Designing an antibody Fv against a YdbL family protein

The site on this target, a YdbL family protein from Oceanospirillaceae, poses a problem of mixed chemistry. Its helices and connecting loop set lysines, arginines and glutamates beside small and branched nonpolar residues, so a binder must pair charges while burying greasy surface.

Target sequence: MIKYALKTVMKPFILLTLMFSLANTAWALSLDEAKSQGLVGELSNGYLGLVKNGNAAVKNLVDDINRKRRAAYAAKAKKAGVELKIIEIRIGERLQERANKGEYVQRSNGQWQQK

Starting design: VH: EVKLEESGGGLVQPGGSMKLSCAASGFKISDDDMDWVRQSPEKGLEWVAEIGDEGRIPAIHYAESVKGRFTVSRDDSKSSVYLQMNSLRAEDTGIYYCSGLYFRYWGQGTLVTVSA VL: QVVLTQSPGIMSASPGEKVTITCSASSSVFGVYWFQQKPGTSPKLWIYSTSNLASGVPARFRGSGSGTSYSLTISRMEAEDAATYYCQQLLSRSFTFGGGTKLEIK

The predicted pose of the binder on its target:
Amino acid sequence: MIKYALKTVMKPFILLTLMFSLANTAWALSLDEAKSQGLVGELSNGYLGLVKNGNAAVKNLVDDINRKRRAAYAAKAKKAGVELKIIEIRIGERLQERANKGEYVQRSNGQWQQK
Amino acid sequence: EVKLEESGGGLVQPGGSMKLSCAASGFKISDDDMDWVRQSPEKGLEWVAEIGDEGRIPAIHYAESVKGRFTVSRDDSKSSVYLQMNSLRAEDTGIYYCSGLYFRYWGQGTLVTVSA
Amino acid sequence: QVVLTQSPGIMSASPGEKVTITCSASSSVFGVYWFQQKPGTSPKLWIYSTSNLASGVPARFRGSGSGTSYSLTISRMEAEDAATYYCQQLLSRSFTFGGGTKLEIK
Repeated sequence: MIKYALKTVMKPFILLTLMFSLANTAWALSLDEAKSQGLVGELSNGYLGLVKNGNAAVKNLVDDINRKRRAAYAAKAKKAGVELKIIEIRIGERLQERANKGEYVQRSNGQWQQK
Repeated sequence: EVKLEESGGGLVQPGGSMKLSCAASGFKISDDDMDWVRQSPEKGLEWVAEIGDEGRIPAIHYAESVKGRFTVSRDDSKSSVYLQMNSLRAEDTGIYYCSGLYFRYWGQGTLVTVSA
Repeated sequence: QVVLTQSPGIMSASPGEKVTITCSASSSVFGVYWFQQKPGTSPKLWIYSTSNLASGVPARFRGSGSGTSYSLTISRMEAEDAATYYCQQLLSRSFTFGGGTKLEIK
């Protein structure tokens, strides 16, 4: 009786802990994976955009990378003595030009184009 | 002190080839875009080529007037940028400058004369 | 490709005279750069991002403009200001220069 009840309670708890650990690992989506899956693409202004409405993990990935990109662009603009927007547009053109086959870039009219 | 030094200019016949070099000191070019700009009495300052800093696959672009004839390259281990010029024409005559940090730094220039 | 047209091509000014050089773009840009060049020397960055003086540039120089219309102004001409001035745009990868304005001292 006691052995049976203890096994039953511990099994659901252990399984939930493992699923929680696997779910946390699944949130570590890389930029390359998100691009290859068609979830995100390159805007013409040097930032990532959502190709379609994504889940919170994809949105958080985009926001985090764009924050890091903006900081890097600002540092480059300050070093060069140019306006931030010049860096954003110039790097944006390069990122769109270098996008891999099957990845998405956004045209100036807002439409997504698959490379 | 930032310094850019161009070399390799001289006299060349139409249809000939020439390679220009640009040596940088006082800053690391590995983090900067580099550009070639030429100057002639007829056309003034004319941008020629850019090479980006992305190491593995640098962004490379050319003025339409030189596309297919000129090749820009870089060797970050030598702090150097190169311009290979092929199929040279009389209108390619001018002083060739290399420039860094979004045209903040300029070398002294090297003269290229394309004449029969 | 953005074309920059400078005006005038050549001008002269007396010491103390106000000088204005213009740079017109064929389509809107986010700003222009100005370079000063004296004979036998390379171009020098003079004004960056439309209105910011480069290091060592005298305060009598001013840059202004937006969109398609930009200018370089010298409030009081001095003999050392005699040079050729070029404007440049950095918006497109072509990095187009204006044709230059040769400024002479009377």

Numbering is sequential along each chain. Binder residues carry the label VH or VL, and unlabelled residues are the target's. All structures and outcomes here are computed, with designs judged at the predicted interface, and none is measured. Each step makes one or more replacements in the parent sequence, meaning the best design so far.

Step 1. VH E50D reduces predicted binding. The glutamate, in CDR-H2, forms salt bridges with target R90 and R94, whereas the variant cannot be placed with confidence. Aspartate keeps the charge but is one methylene shorter, so reach probably matters here.

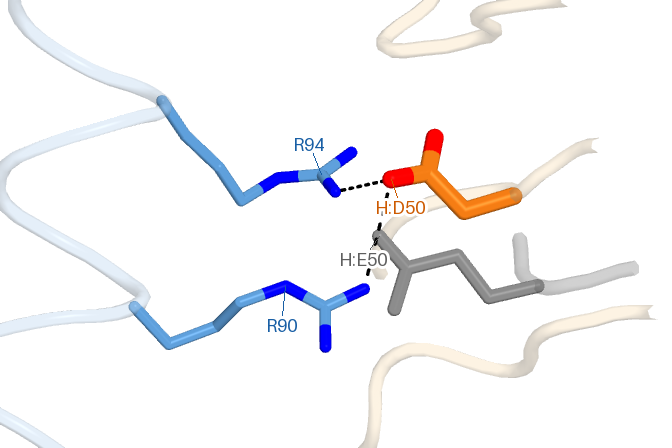
VH E50D near target R90 and R94, with the old side chain gray, the new one orange and target residues blue. Dashes in these pictures mark polar contacts in a single prediction; the description keeps to bonds found in a majority of the models.

Step 2. Relative to the parent sequence, VH L101D/VL L91M seems to strongly disfavor complex formation in the model. The CDR-H3 leucine rests against K79 and A80, and the CDR-L3 leucine against I89. No reliable pose emerges for the variant. Putting a charge into a nonpolar contact could be costly, but the two replacements cannot be separated.

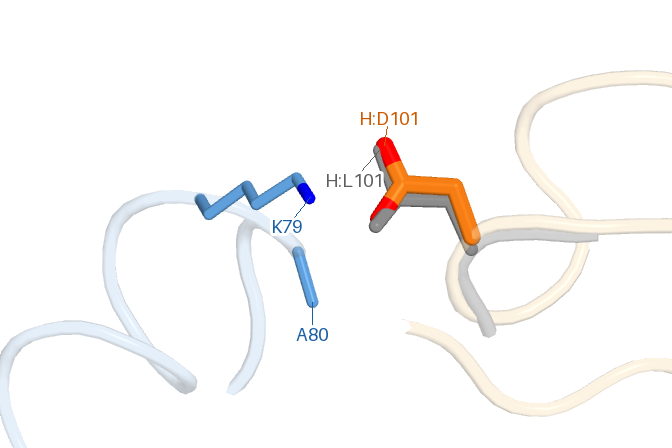
VH L101D laid onto the parent pose, beside target K79 and A80.

Step 3. The binder bearing VH R104F is predicted to underperform the parent sequence. This CDR-H3 arginine hydrogen-bonds to the backbone of A80. Phenylalanine has no side-chain donor, which may explain the loss, although its own placement is uncertain.

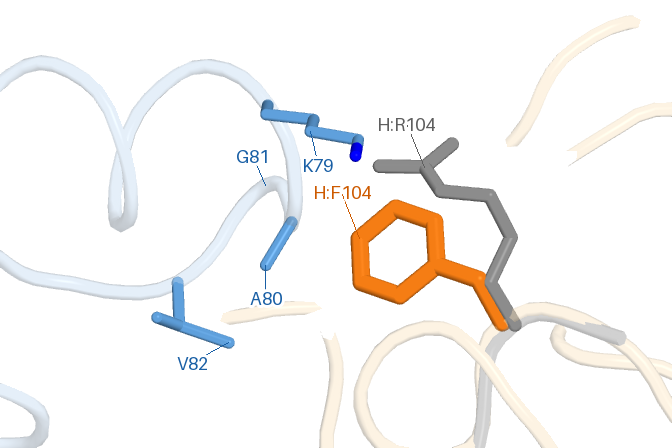
VH R104F laid onto the parent pose, with target K79, A80, G81 and V82.

Step 4. The binder carrying VL L90F shows a loss of predicted affinity. The leucine, in CDR-L3, lies against I86, and the variant has no dependable pose. Both side chains are hydrophobic, so the ring's size or shape is the likelier problem.

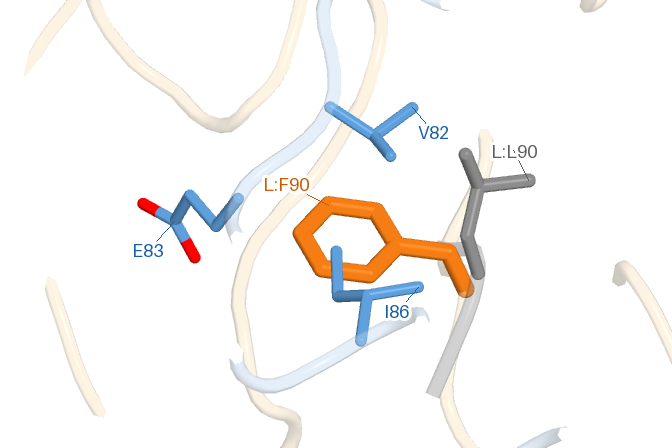
VL L90F laid onto the parent pose, near target V82, E83 and I86.

Step 5. VH I57Y boosts predicted binding. The CDR-H2 isoleucine touches R98, while the tyrosine settles against Y73, K76 and I91 and makes a backbone hydrogen bond with R94. A broad ring plausibly suits this patch of aromatic and aliphatic surface, which includes the lysine's hydrocarbon stem. This variant becomes the parent sequence.

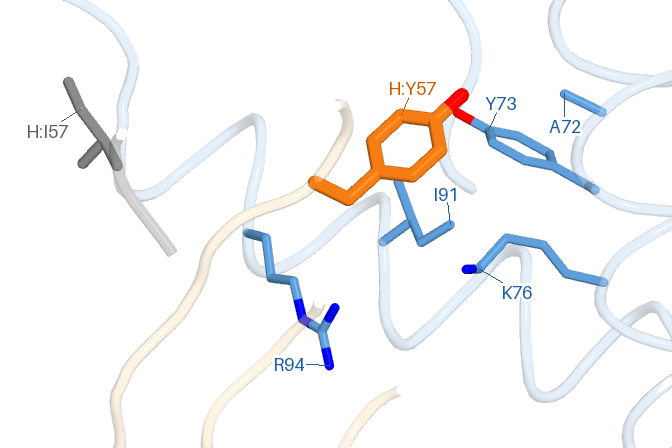
VH I57Y with target A72, Y73, K76, I91 and R94, the old binder laid onto the new pose.

Step 6. In the model, VH D31W seems to strongly disfavor complex formation. The CDR-H1 aspartate has a backbone hydrogen bond with K76, and the tryptophan variant finds no convincing pose. A backbone bond could in principle survive replacement, so added bulk or lost negative charge near the target's lysines may be responsible.

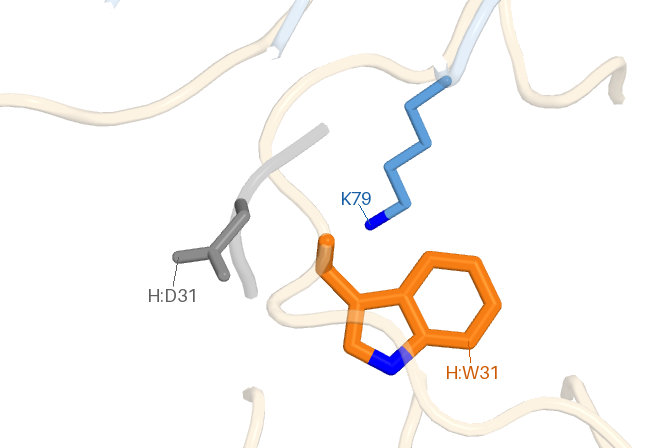
VH D31W laid onto the parent pose, near target K79.

Step 7. The binder bearing VH E50F/VL R93Y is predicted to fall far short of the parent sequence. VH E50 pairs with R90 and R94, and VL R93, in CDR-L3, with E97. Neutral rings cannot form these salt bridges, and the resulting complex is poorly defined. Each replacement's share of the loss is unknown.

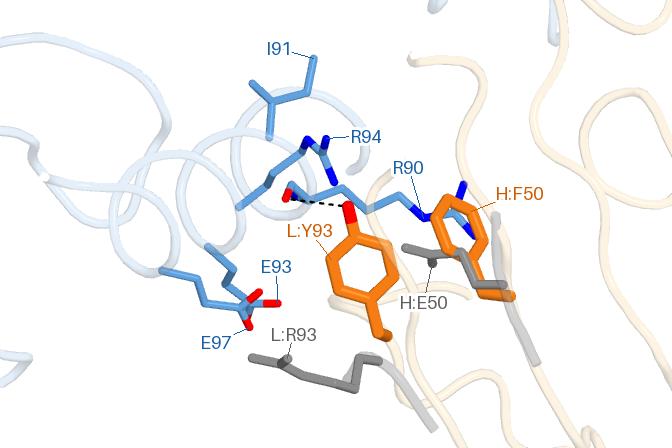
VH E50F and VL R93Y among target R90, I91, E93, R94 and E97.

Step 8. With VL F30R/L91E, computed affinity drops sharply. The CDR-L1 phenylalanine covers K85 and I89, and the leucine also meets I89. The variant cannot be positioned reliably. Charged groups may be poor partners for that isoleucine, and arginine could repel K85, but neither replacement is tested alone.

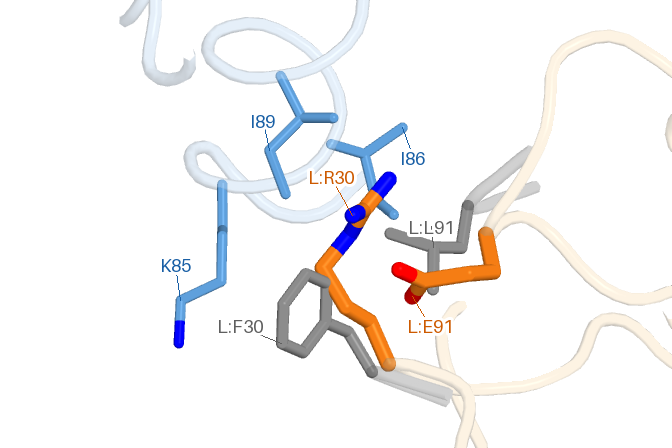
VL F30R/L91E laid onto the parent pose, with target K85, I86 and I89.

Step 9. VL R93N greatly reduces predicted binding. The arginine forms a salt bridge with E97, while the asparagine variant yields no trustworthy pose. Asparagine is polar but short and neutral, which suggests that this position needs charge, length or both.

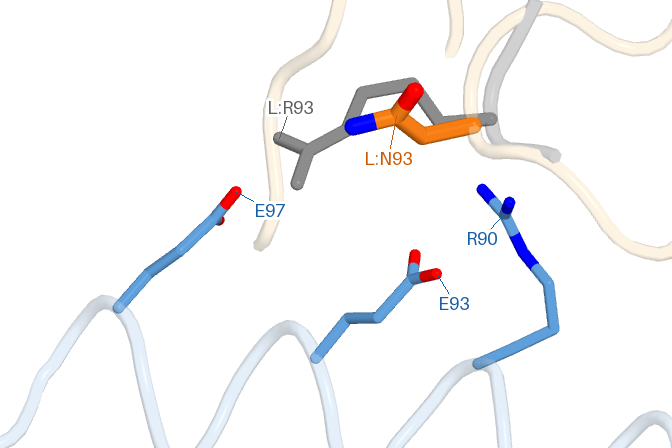
VL R93N laid onto the parent pose, near target R90, E93 and E97.

Step 10. VH L101R appears to strongly disfavor the modelled complex. Leucine sits against K79 and A80, and with arginine the binding mode is unclear. Repulsion from K79 is possible, but the opposite charge also fared badly within the pair in step 2. A preference for a nonpolar side chain would fit both results.

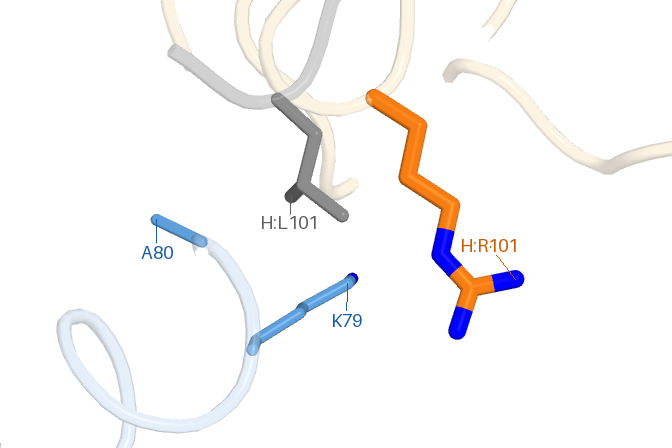
VH L101R beside target K79 and A80.

Step 11. The binder bearing VH D33Q is expected to perform far below the parent sequence. This CDR-H1 aspartate makes a salt bridge with R94, and the variant's pose is unresolved. Glutamine can hydrogen-bond, but it is longer and uncharged, so it probably cannot stand in for the carboxylate.

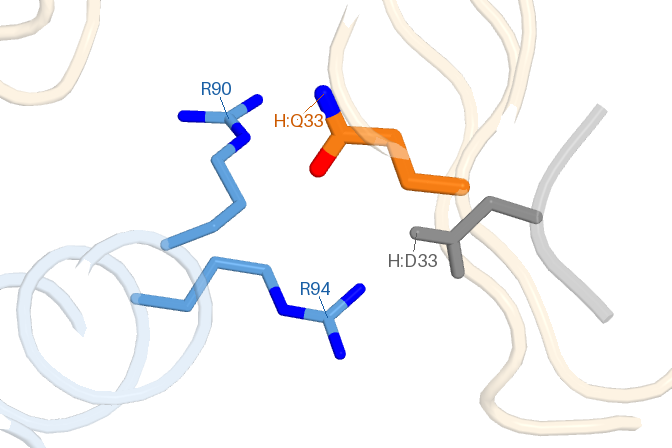
VH D33Q near target R90 and R94.

Step 12. The binder carrying VL F30V shows a large gain in predicted affinity. Phenylalanine contacts K85 and I89, whereas valine contacts E83 and K85. A compact nonpolar side chain may let CDR-L1 sit more comfortably near the target's loop, though the contacts alone do not explain so large a gain. The replacement joins VH I57Y in the parent sequence.

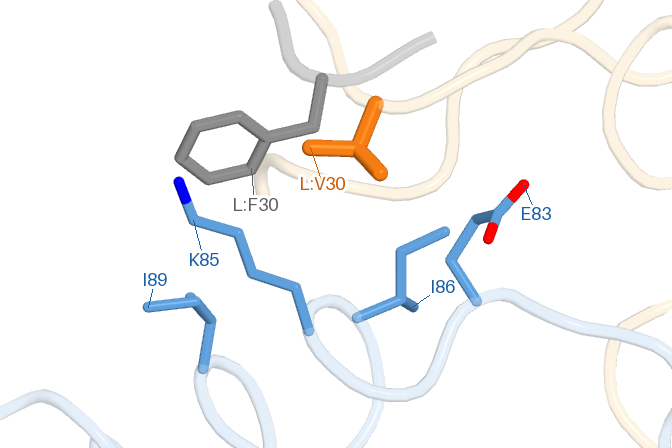
VL F30V with target E83, K85, I86 and I89.

Step 13. VL L90I sharply reduces predicted binding. Isoleucine still meets I86, as leucine does, but the neighbors shift. VL V30 now touches I86, and VL S49 gains contact with E83 while losing its hydrogen bond to the G81 backbone. Branching closer to the main chain may disturb the fit, so even an isomer is not a safe replacement.

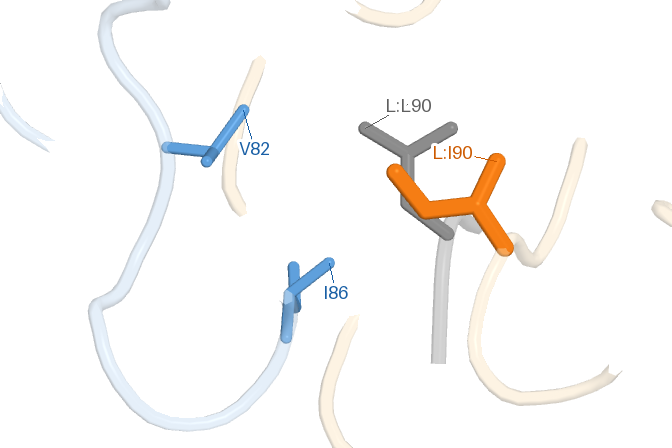
VL L90I beside target V82 and I86.

Step 14. Relative to the parent sequence, VL L90D seems to strongly disfavor complex formation in the prediction. It puts a carboxylate where leucine meets I86, and no clear pose results. Together with steps 4 and 13, this suggests that both leucine's hydrophobicity and its shape matter.

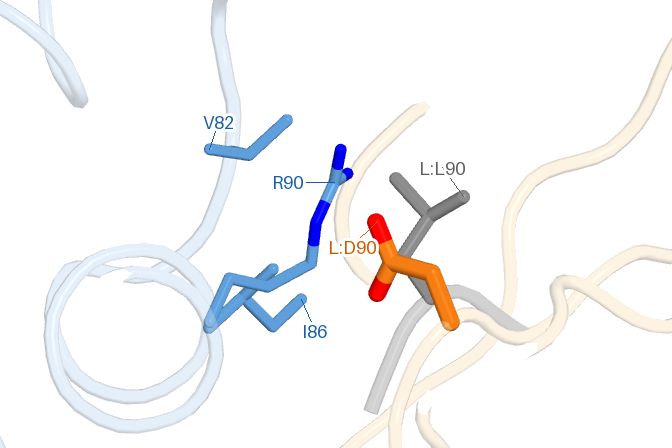
VL L90D laid onto the parent pose, with target V82, I86 and R90.

Step 15. The binder bearing VH R56S/VL R93L is predicted to underperform the parent sequence by a wide margin. VH R56, in CDR-H2, only grazes A72, and serine makes no lasting contact. VL R93 now forms salt bridges with both E93 and E97, whereas leucine merely leans on E93. The lost charge pairing is the likelier cause, in line with step 9.

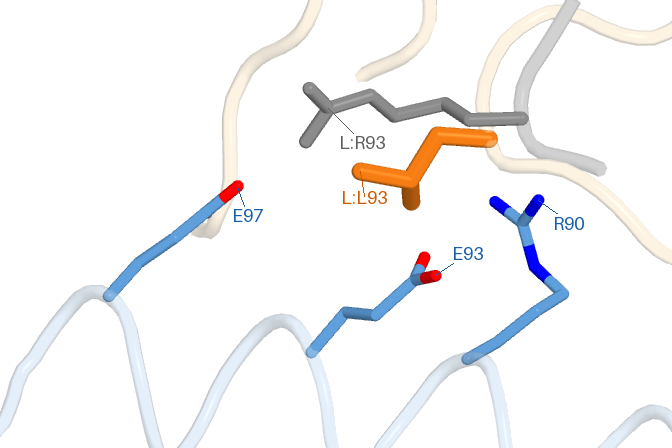
VL R93L near target R90, E93 and E97.

Step 16. The binder carrying VH R56S/VL S92A shows a gain in predicted affinity. VH position 56 again gives up its brush with A72. In CDR-L3, VL S92 has no persistent contact, while alanine just reaches R90. Elsewhere, VL L91 gains a backbone hydrogen bond with R90, and VH Y57 gains packing against K76. However, VH D33 and VH E50 lose salt bridges to R90, and VH Y102 loses contact with it. This trade does not clearly explain the gain, and neither replacement can take sole credit. Both are kept, and the result further implicates VL R93L in step 15.

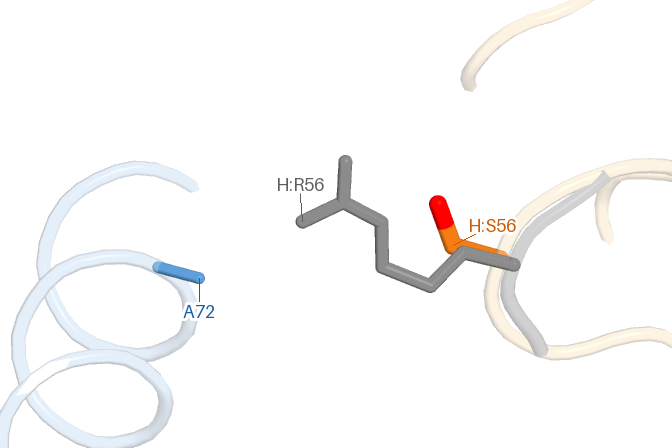
VH R56S near target A72.

The best design combines VH R56S/I57Y with VL F30V/S92A. It is predicted to bind far better than the starting design, and its interface is modelled with confidence.

Final design: VH: EVKLEESGGGLVQPGGSMKLSCAASGFKISDDDMDWVRQSPEKGLEWVAEIGDEGSYPAIHYAESVKGRFTVSRDDSKSSVYLQMNSLRAEDTGIYYCSGLYFRYWGQGTLVTVSA VL: QVVLTQSPGIMSASPGEKVTITCSASSSVVGVYWFQQKPGTSPKLWIYSTSNLASGVPARFRGSGSGTSYSLTISRMEAEDAATYYCQQLLARSFTFGGGTKLEIK

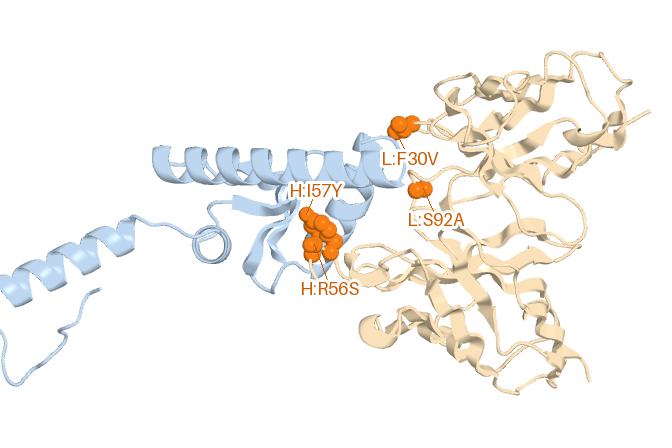
The final complex, with the target pale blue, the binder pale orange and side chains that differ from the start as orange spheres.

For this target, the predictions favor matched charges around a closely fitted nonpolar surface. On the charged side, they favor VH D33 and the longer VH E50 facing R94, and VL R93 facing E93 and E97. Near K76 and A80, they favor keeping VH D31 and the hydrogen-bond donor VH R104. VH D32 also pairs with K79, and VH Y102 covers A80, V82 and I87, though neither is varied here.

The nonpolar positions each appear to need a particular shape: a tyrosine ring at VH 57 against Y73, K76 and I91, a compact valine at VL 30, and leucine at VL 90 against I86 and at VH 101 against K79 and A80. Leucine at VL 91 against I89, and the small residues at VH 56 and VL 92, are supported only by paired replacements. The predictions argue against shortening or neutralizing the salt-bridge partners tested, putting charge into the leucine contacts, placing bulky rings at VH 31 or VH 104, and treating hydrophobic side chains as interchangeable.